Designing a minibinder for a hydrogenase maturation protease

The target is a hydrogenase maturation protease from Actinomycetota, or possibly one domain of it.

Target sequence: MANALIICIGNVARGDDGVAHAVGSRLSATTMDGVVVLSAVDLDVAMAFDVAHADLFVVVDAQRRTEPPVVIEPIPIGSSGRATGHGMDAPTLLALASSLYDRAPSRALIVSVAAPVMGHGVGLSPVAEAACEEATSVVIDVIAAEPHA

Starting binder: MRYEGMTYEEFVAEAERELAGGVVYPPEEFKELAQLFAEYISETEDERRFKKLLSLLRELLDKKRERAARQ

Folding the sequences together gives this model.
């Protein structure tokens, strides 16, 4: 049975940086068998077990831009072990999960969402609201395209 | 933080002490420990050290998951 893990990253107290959490809320309101939606401020190595055991792994993240509203990309291979910045990034988490549990999802994607206005409390700009609607639809389509999804 | 500046040997000893004692790291300390594991794993060229670090990390993660499941 295929399953999907959707991790929505951001800080709802930082304006449009909460857009991925809004996507997560919309996904959770849509009943989808075999789909787990998590919302967090950042990626965490404790997620490695869940990542390794998912068939589809999607990270939804805010990007400071006005356009395009949504970009979907595969999670890069070969970035494992390069913790050059602060915090855990998706390529590192995916590589670490694979090393720890000898399993990997068949597809791993980053869905970035337009988030032009950050740092001003709770609430999404009109651009981020529209992007959230489109991102929710994109993620639902990705999930539906999985075998047995 | 208590884990910054530690050598490989000191870090392994600290992790093994935690595993032996069953002490649960607070969430923020666990995230810092996990980041240090990722850094050590990315930097090691020694196969034995690499395998040791992965084994310790897996054990710590398994303990955390087991405690969360027993609420």

Every structure and binding outcome here comes from prediction, not measurement.

Problem. The binder's Leu54, on helix 3, rests against the target's Ser99 and Leu100. What follows from changing Leu54 to Met?

Solution. Predicted affinity falls below that of the starting design, and the mutant has no reliable bound structure. Methionine is also hydrophobic, but its flexible, unbranched chain may fit this spot less snugly.

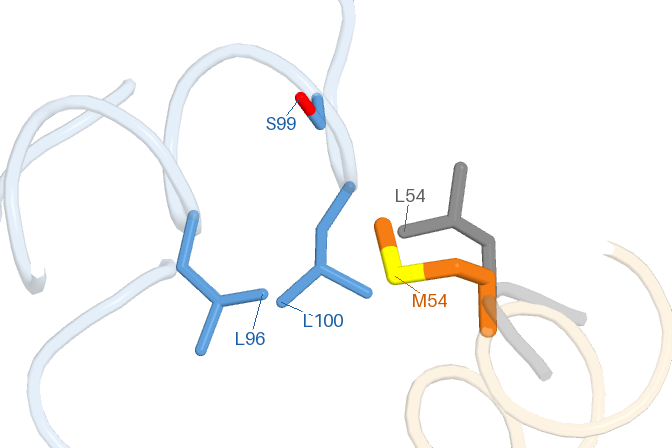
Leu54 to Met near the target's Leu96, Ser99 and Leu100, with the old side chain gray, the new one orange and target residues blue. Here and below, any dashes link polar atoms that lie close in one sampled model; the description keeps to bonds found in a majority of the models.

Problem. Ala34 on helix 2 touches the target's Val45, while Leu61 on helix 3 touches both Val45 and Ala46. How do Ala34 to Met and Leu61 to Tyr fare together?

Solution. The mutant is a much poorer predicted binder, and its placement is uncertain. Two larger side chains may crowd the same small patch, though either could be responsible.

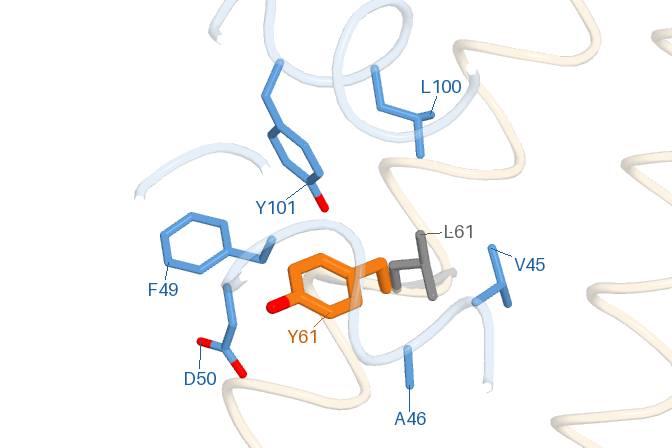
Leu61 to Tyr, with the target's Val45, Ala46, Phe49 and Leu100.

Problem. On the target, Gln35 grazes Gly87 and Met88, Glu39 grazes Ala83, Arg58 lies against Leu100 and Tyr101, and Lys64 brushes Ala46. What comes of Gln35 to Tyr, Glu39 to Asp, Arg58 to Ile and Lys64 to Glu?

Solution. Predicted affinity drops sharply. No dependable complex emerges, and the effects of the altered shapes and charges cannot be separated.

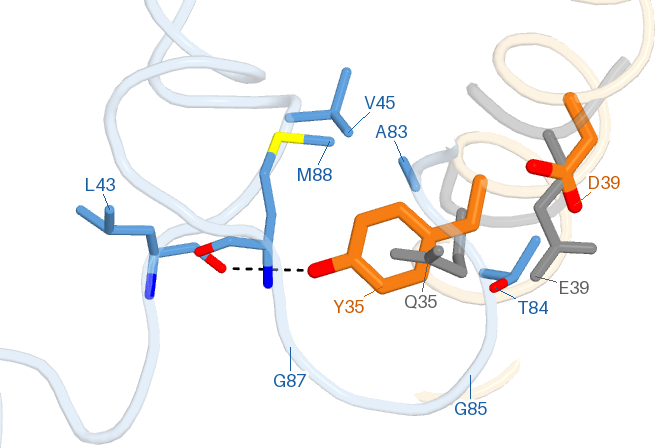
Gln35 to Tyr and Glu39 to Asp, near the target's Ala83, Gly87 and Met88.

Problem. Leu36, on helix 2, makes no lasting contact with the target. What does Leu36 to Ala do?

Solution. Predicted affinity rises, and this mutant becomes the best design so far. Ala36 also stays clear of the target, but Ile41 now meets the target's Leu96 and Leu57 meets its Val45, while Leu61 leaves its Ala46. The small, helix-friendly alanine may let the binder settle differently.

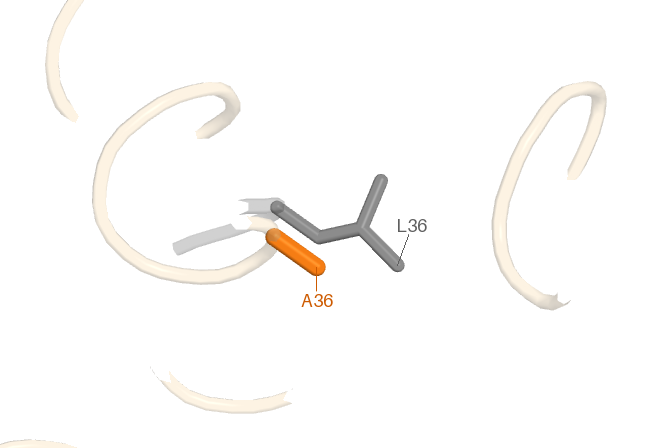
Leu36 to Ala, with no target residue near enough to be drawn.

Problem. Lys31 forms a salt bridge with the target's Asp42, and Ala34 touches its Val45. Arg58 hydrogen-bonds to the target's Leu100 backbone and lies against Tyr101, while Arg65 rests on its Phe49 and hydrogen-bonds to Tyr101. What happens with Lys31 to Ile, Ala34 to Tyr, Arg58 to Val and Arg65 to Lys?

Solution. This mutant is expected to be a far weaker binder, with no trustworthy position on the target. Isoleucine and valine cannot make the polar side-chain bonds they replace, and tyrosine adds bulk, but no single cause is isolated.

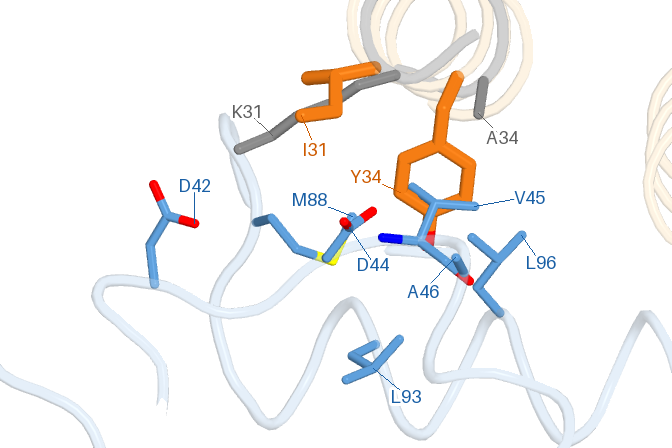
Ala34 to Tyr and Lys31 to Ile, with the target's Asp42, Asp44 and Val45.

Problem. Gln35, on helix 2, only skims the target's Val45, Gly87 and Met88. How does Gln35 to Met compare with the best design so far?

Solution. The modelled interface improves, and the substitution is kept. Met35 packs against the target's Ala83, Gly87 and Met88, while Glu39 settles on its Ala83 and Leu61 regains its Ala46. A nonpolar chain plausibly suits this largely nonpolar loop, at least in this design.

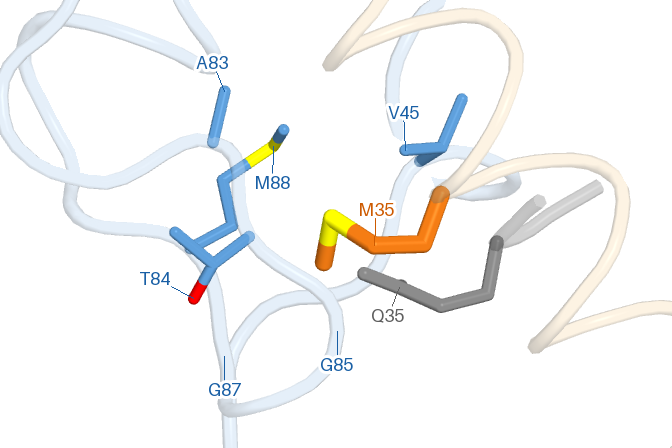
Gln35 to Met beside the target's Ala83, Gly87 and Met88.

Problem. With Ala36 and Met35 in place, Leu54 still sits on the target's Ser99 and Leu100. What does Leu54 to Met do in this setting?

Solution. Predicted affinity is much lower. Met54 keeps both partners and adds the target's Leu96, and Phe30 closes on its Ala46. These contacts do not explain the decline, but both tests of methionine suggest that leucine's shape fits better.

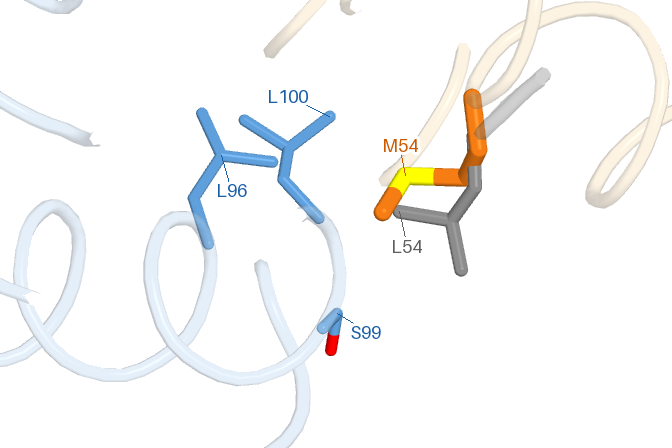
Leu54 to Met, with the target's Leu96, Ser99 and Leu100.

Problem. Phe30, on helix 2, lightly touches the target's Ala46. What is the effect of Phe30 to Asn?

Solution. The mutant is a far poorer predicted binder. Asn30 has no stable target contact, and Lys64 moves against the target's Ala46. So small a change in contacts hardly accounts for the result; asparagine's low preference for helices may contribute.

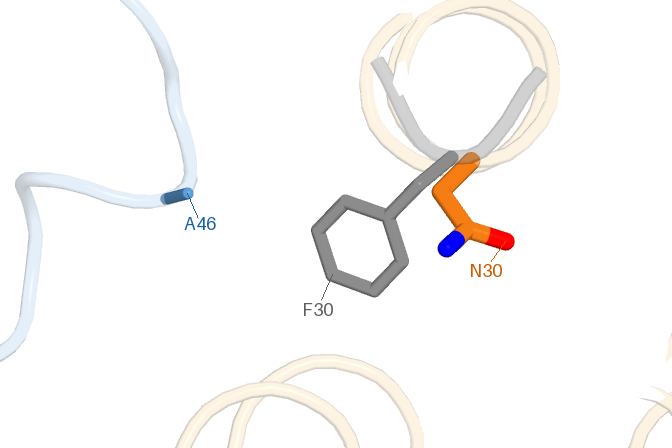
Phe30 to Asn near the target's Ala46.

Problem. Phe30 and Phe50 brush the target's Ala46 and Ser99, respectively. Arg58 engages its Leu100 backbone and Tyr101, and Arg65 rests on its Phe49 and forms a salt bridge with Asp50. How do Phe30 to Leu, Phe50 to Val, Arg58 to Met and Arg65 to Gln fare?

Solution. Predicted affinity falls steeply, and the binder cannot be placed with confidence. Losing the arginines' polar bonds is one possible reason, though the other substitutions may share the blame.

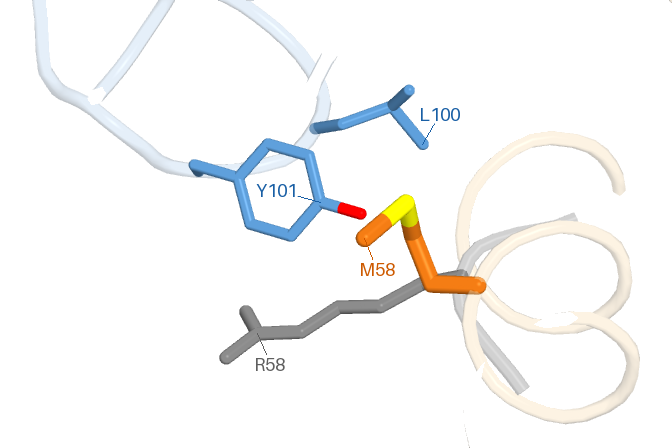
Arg58 to Met beside the target's Leu100 and Tyr101.

Problem. On helix 2, Ala38 just reaches the target's Val45, Ala83, Met88 and Leu96, and Ser42 just reaches its Ala83. What results from Ala38 to Val with Ser42 to Ile?

Solution. The mutant is expected to be a stronger binder, so both substitutions carry forward. Val38 packs against the target's Val45, Met88 and Leu96, Ile42 grazes its Thr92, and Asp62 gains a hydrogen bond to its Tyr101. Ala34 loosens from the target's Val45, and Met35 from Gly87 and Met88. Valine may fill a hydrophobic hollow, but neither substitution is tested alone.

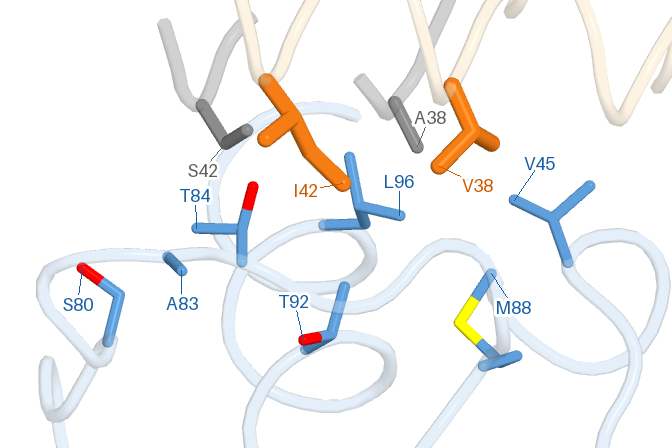
Ala38 to Val and Ser42 to Ile, with the target's Val45, Met88, Thr92 and Leu96.

Problem. Arg65, on helix 3, lies against the target's Phe49. What does Arg65 to Gln do by itself?

Solution. The modelled interface deteriorates greatly. Gln65 still touches the target's Phe49, but Asp62 loses its hydrogen bond to the target's Tyr101. Arginine's long reach and flat, charged tip probably suit this aromatic patch better.

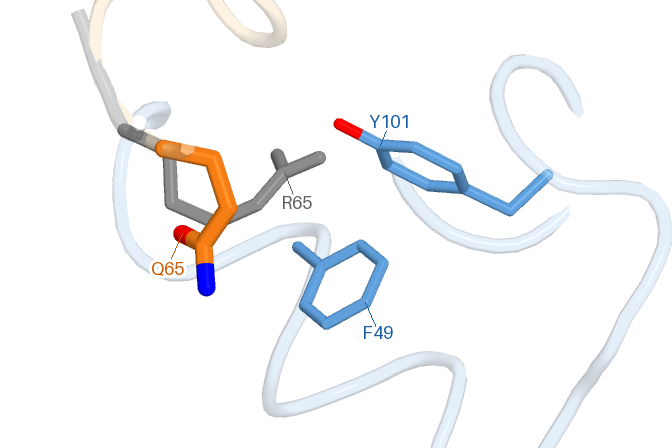
Arg65 to Gln, with the target's Phe49 and Tyr101.

Problem. Leu61 sits on the target's Val45 and Ala46. How does Leu61 to Phe compare?

Solution. Predicted affinity is far lower. Phe61 keeps those contacts and reaches the target's Leu100, while the bond from Asp62 to the target's Tyr101 disappears. A rigid ring may be too bulky here, which would also fit the earlier mutant containing Tyr61.

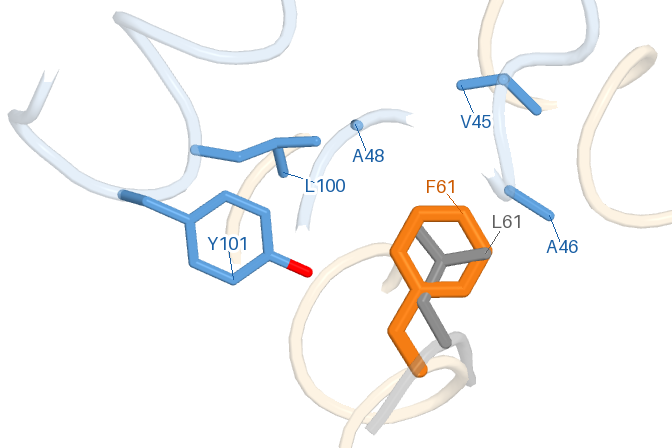
Leu61 to Phe among the target's Val45, Ala46 and Leu100.

Problem. Ala34 now only grazes the target's Val45, and Asp62 hydrogen-bonds to its Tyr101. What follows from Ala34 to Met and Asp62 to Ala?

Solution. The mutant is a poorer predicted binder. Met34 presses on the target's Val45, Ala62 has no steady partner, and Arg65 takes up hydrogen bonding to the target's Tyr101. Val38 loses the target's Met88, and Leu61 its Val45. Methionine may displace its neighbors, although removing the aspartate could matter too.

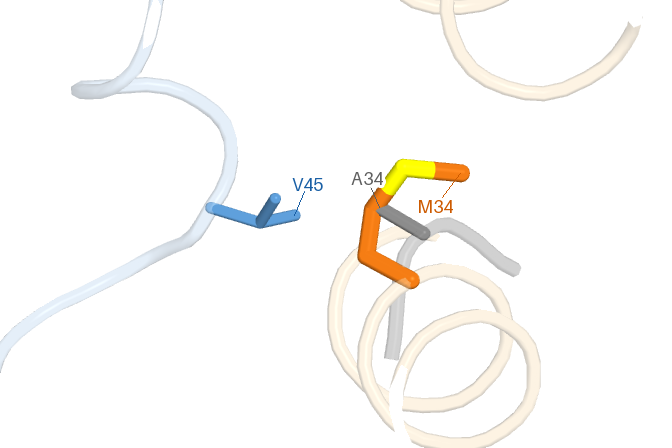
Ala34 to Met beside the target's Val45.

Problem. Arg58 lies against the target's Leu100 and Tyr101 and hydrogen-bonds to the Leu100 backbone. What happens with Arg58 to Phe?

Solution. Predicted affinity plunges, and no reliable complex is found. Phenylalanine may suit this site poorly because it is wholly nonpolar, but there are no contacts to confirm that.

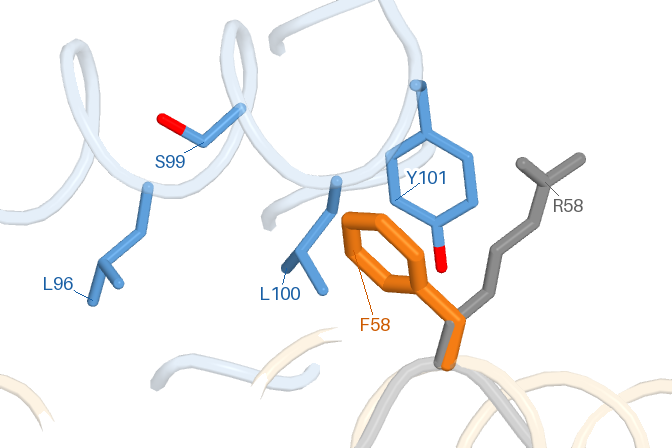
Arg58 to Phe near the target's Ser99, Leu100 and Tyr101.

Problem. Phe30 skims the target's Ala46 and Phe50 its Ser99, while the binder's Tyr40 and Arg49 have no steady target contact. What comes of Phe30 to Glu, Tyr40 to Phe, Arg49 to Lys and Phe50 to Arg?

Solution. Predicted affinity is higher, making this the best design so far. None of the new residues holds a target contact, though Lys64 now packs on the target's Ala46. Charged, helix-friendly residues may suit the interface's margins, but the contacts explain little and the credit belongs to the set.

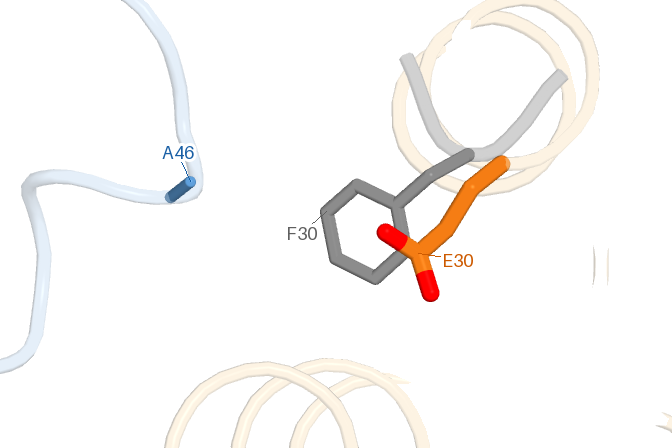
Phe30 to Glu near the target's Ala46.

Problem. On helix 3, Leu57 touches the target's Leu100 and Arg65 its Phe49. How do Leu57 to Ile and Arg65 to Leu fare?

Solution. The mutant is expected to be a much weaker binder. Ile57 shifts to the target's Val45, Leu65 stays on its Phe49, and Arg58 stops packing on its Leu100. Lys31, Met35 and Ile42 gain contacts with the target's Asp42, Gly87 and Thr92, respectively. Weaker packing around the target's Leu100 and the missing arginine are both plausible causes.

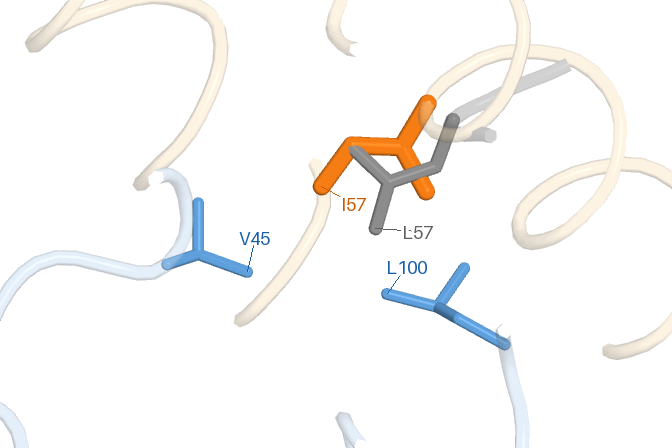
Leu57 to Ile, with the target's Val45 and Leu100.

Problem. Met35 rests on the target's Met88, while Arg58 packs on its Leu100 and Tyr101 and bonds to the Leu100 backbone. What results from Met35 to Asn with Arg58 to Trp?

Solution. Predicted affinity is essentially unchanged, and the mutant is not adopted. Asn35 has no steady target contact, and Leu61 leaves the target's Val45. Trp58 covers the target's Leu100 and Tyr101 without the hydrogen bond, so that bond is not indispensable. Its broad ring may compensate, though the paired substitutions obscure each other's effects.

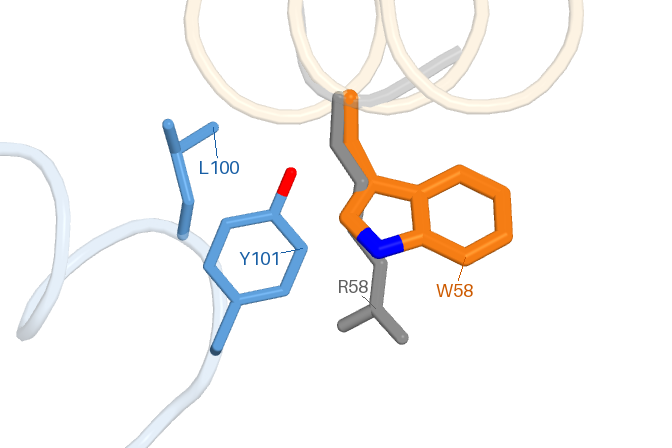
Arg58 to Trp beside the target's Leu100 and Tyr101.

The best design overall carries Phe30 to Glu, Gln35 to Met, Leu36 to Ala, Ala38 to Val, Tyr40 to Phe, Ser42 to Ile, Arg49 to Lys and Phe50 to Arg. Its interface is confidently modelled, and its predicted affinity is far higher than the starting binder's.

Final binder: MRYEGMTYEEFVAEAERELAGGVVYPPEEEKELAMAFVEFIIETEDERKRKKLLSLLRELLDKKRERAARQ

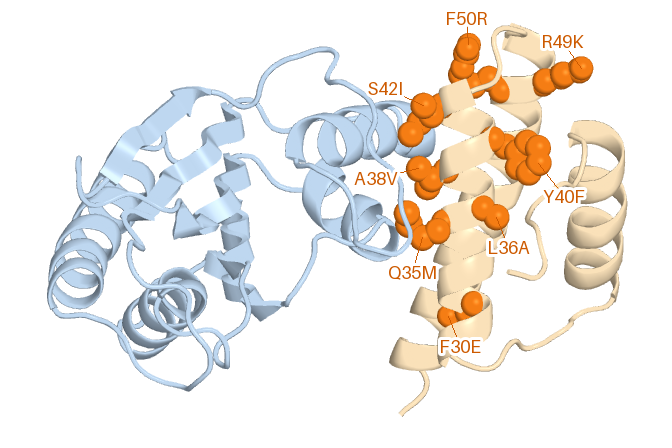
The final complex, with the target pale blue, the binder pale orange and side chains that differ from the start as orange spheres.

The predictions favor moderately sized hydrophobic side chains at the center of this interface. From helix 2, Val38 meets the target's Val45, Met88 and Leu96, and Met35 adds a seemingly less essential contact with Met88. From helix 3, Leu54 covers the target's Ser99 and Leu100, Leu57 its Leu100, and Leu61 its Val45 and Ala46.

Around that center they favor long, charged side chains: Arg58 at the target's Leu100 and Tyr101, Lys64 at its Ala46, and Arg65 at its Phe49. Tryptophan at binder position 58 is tolerated alongside Asn35, whereas every mutant lacking Arg65 is a much poorer predicted binder. Off the interface, they favor Ala36 and, as a group, Glu30, Phe40, Lys49 and Arg50.

In the binder, they argue against Asn30, Met54, Phe58 and an aromatic ring at position 61, and less conclusively against enlarging Ala34. An added contact is not enough, since several mutants touch new target residues while their predicted affinity falls.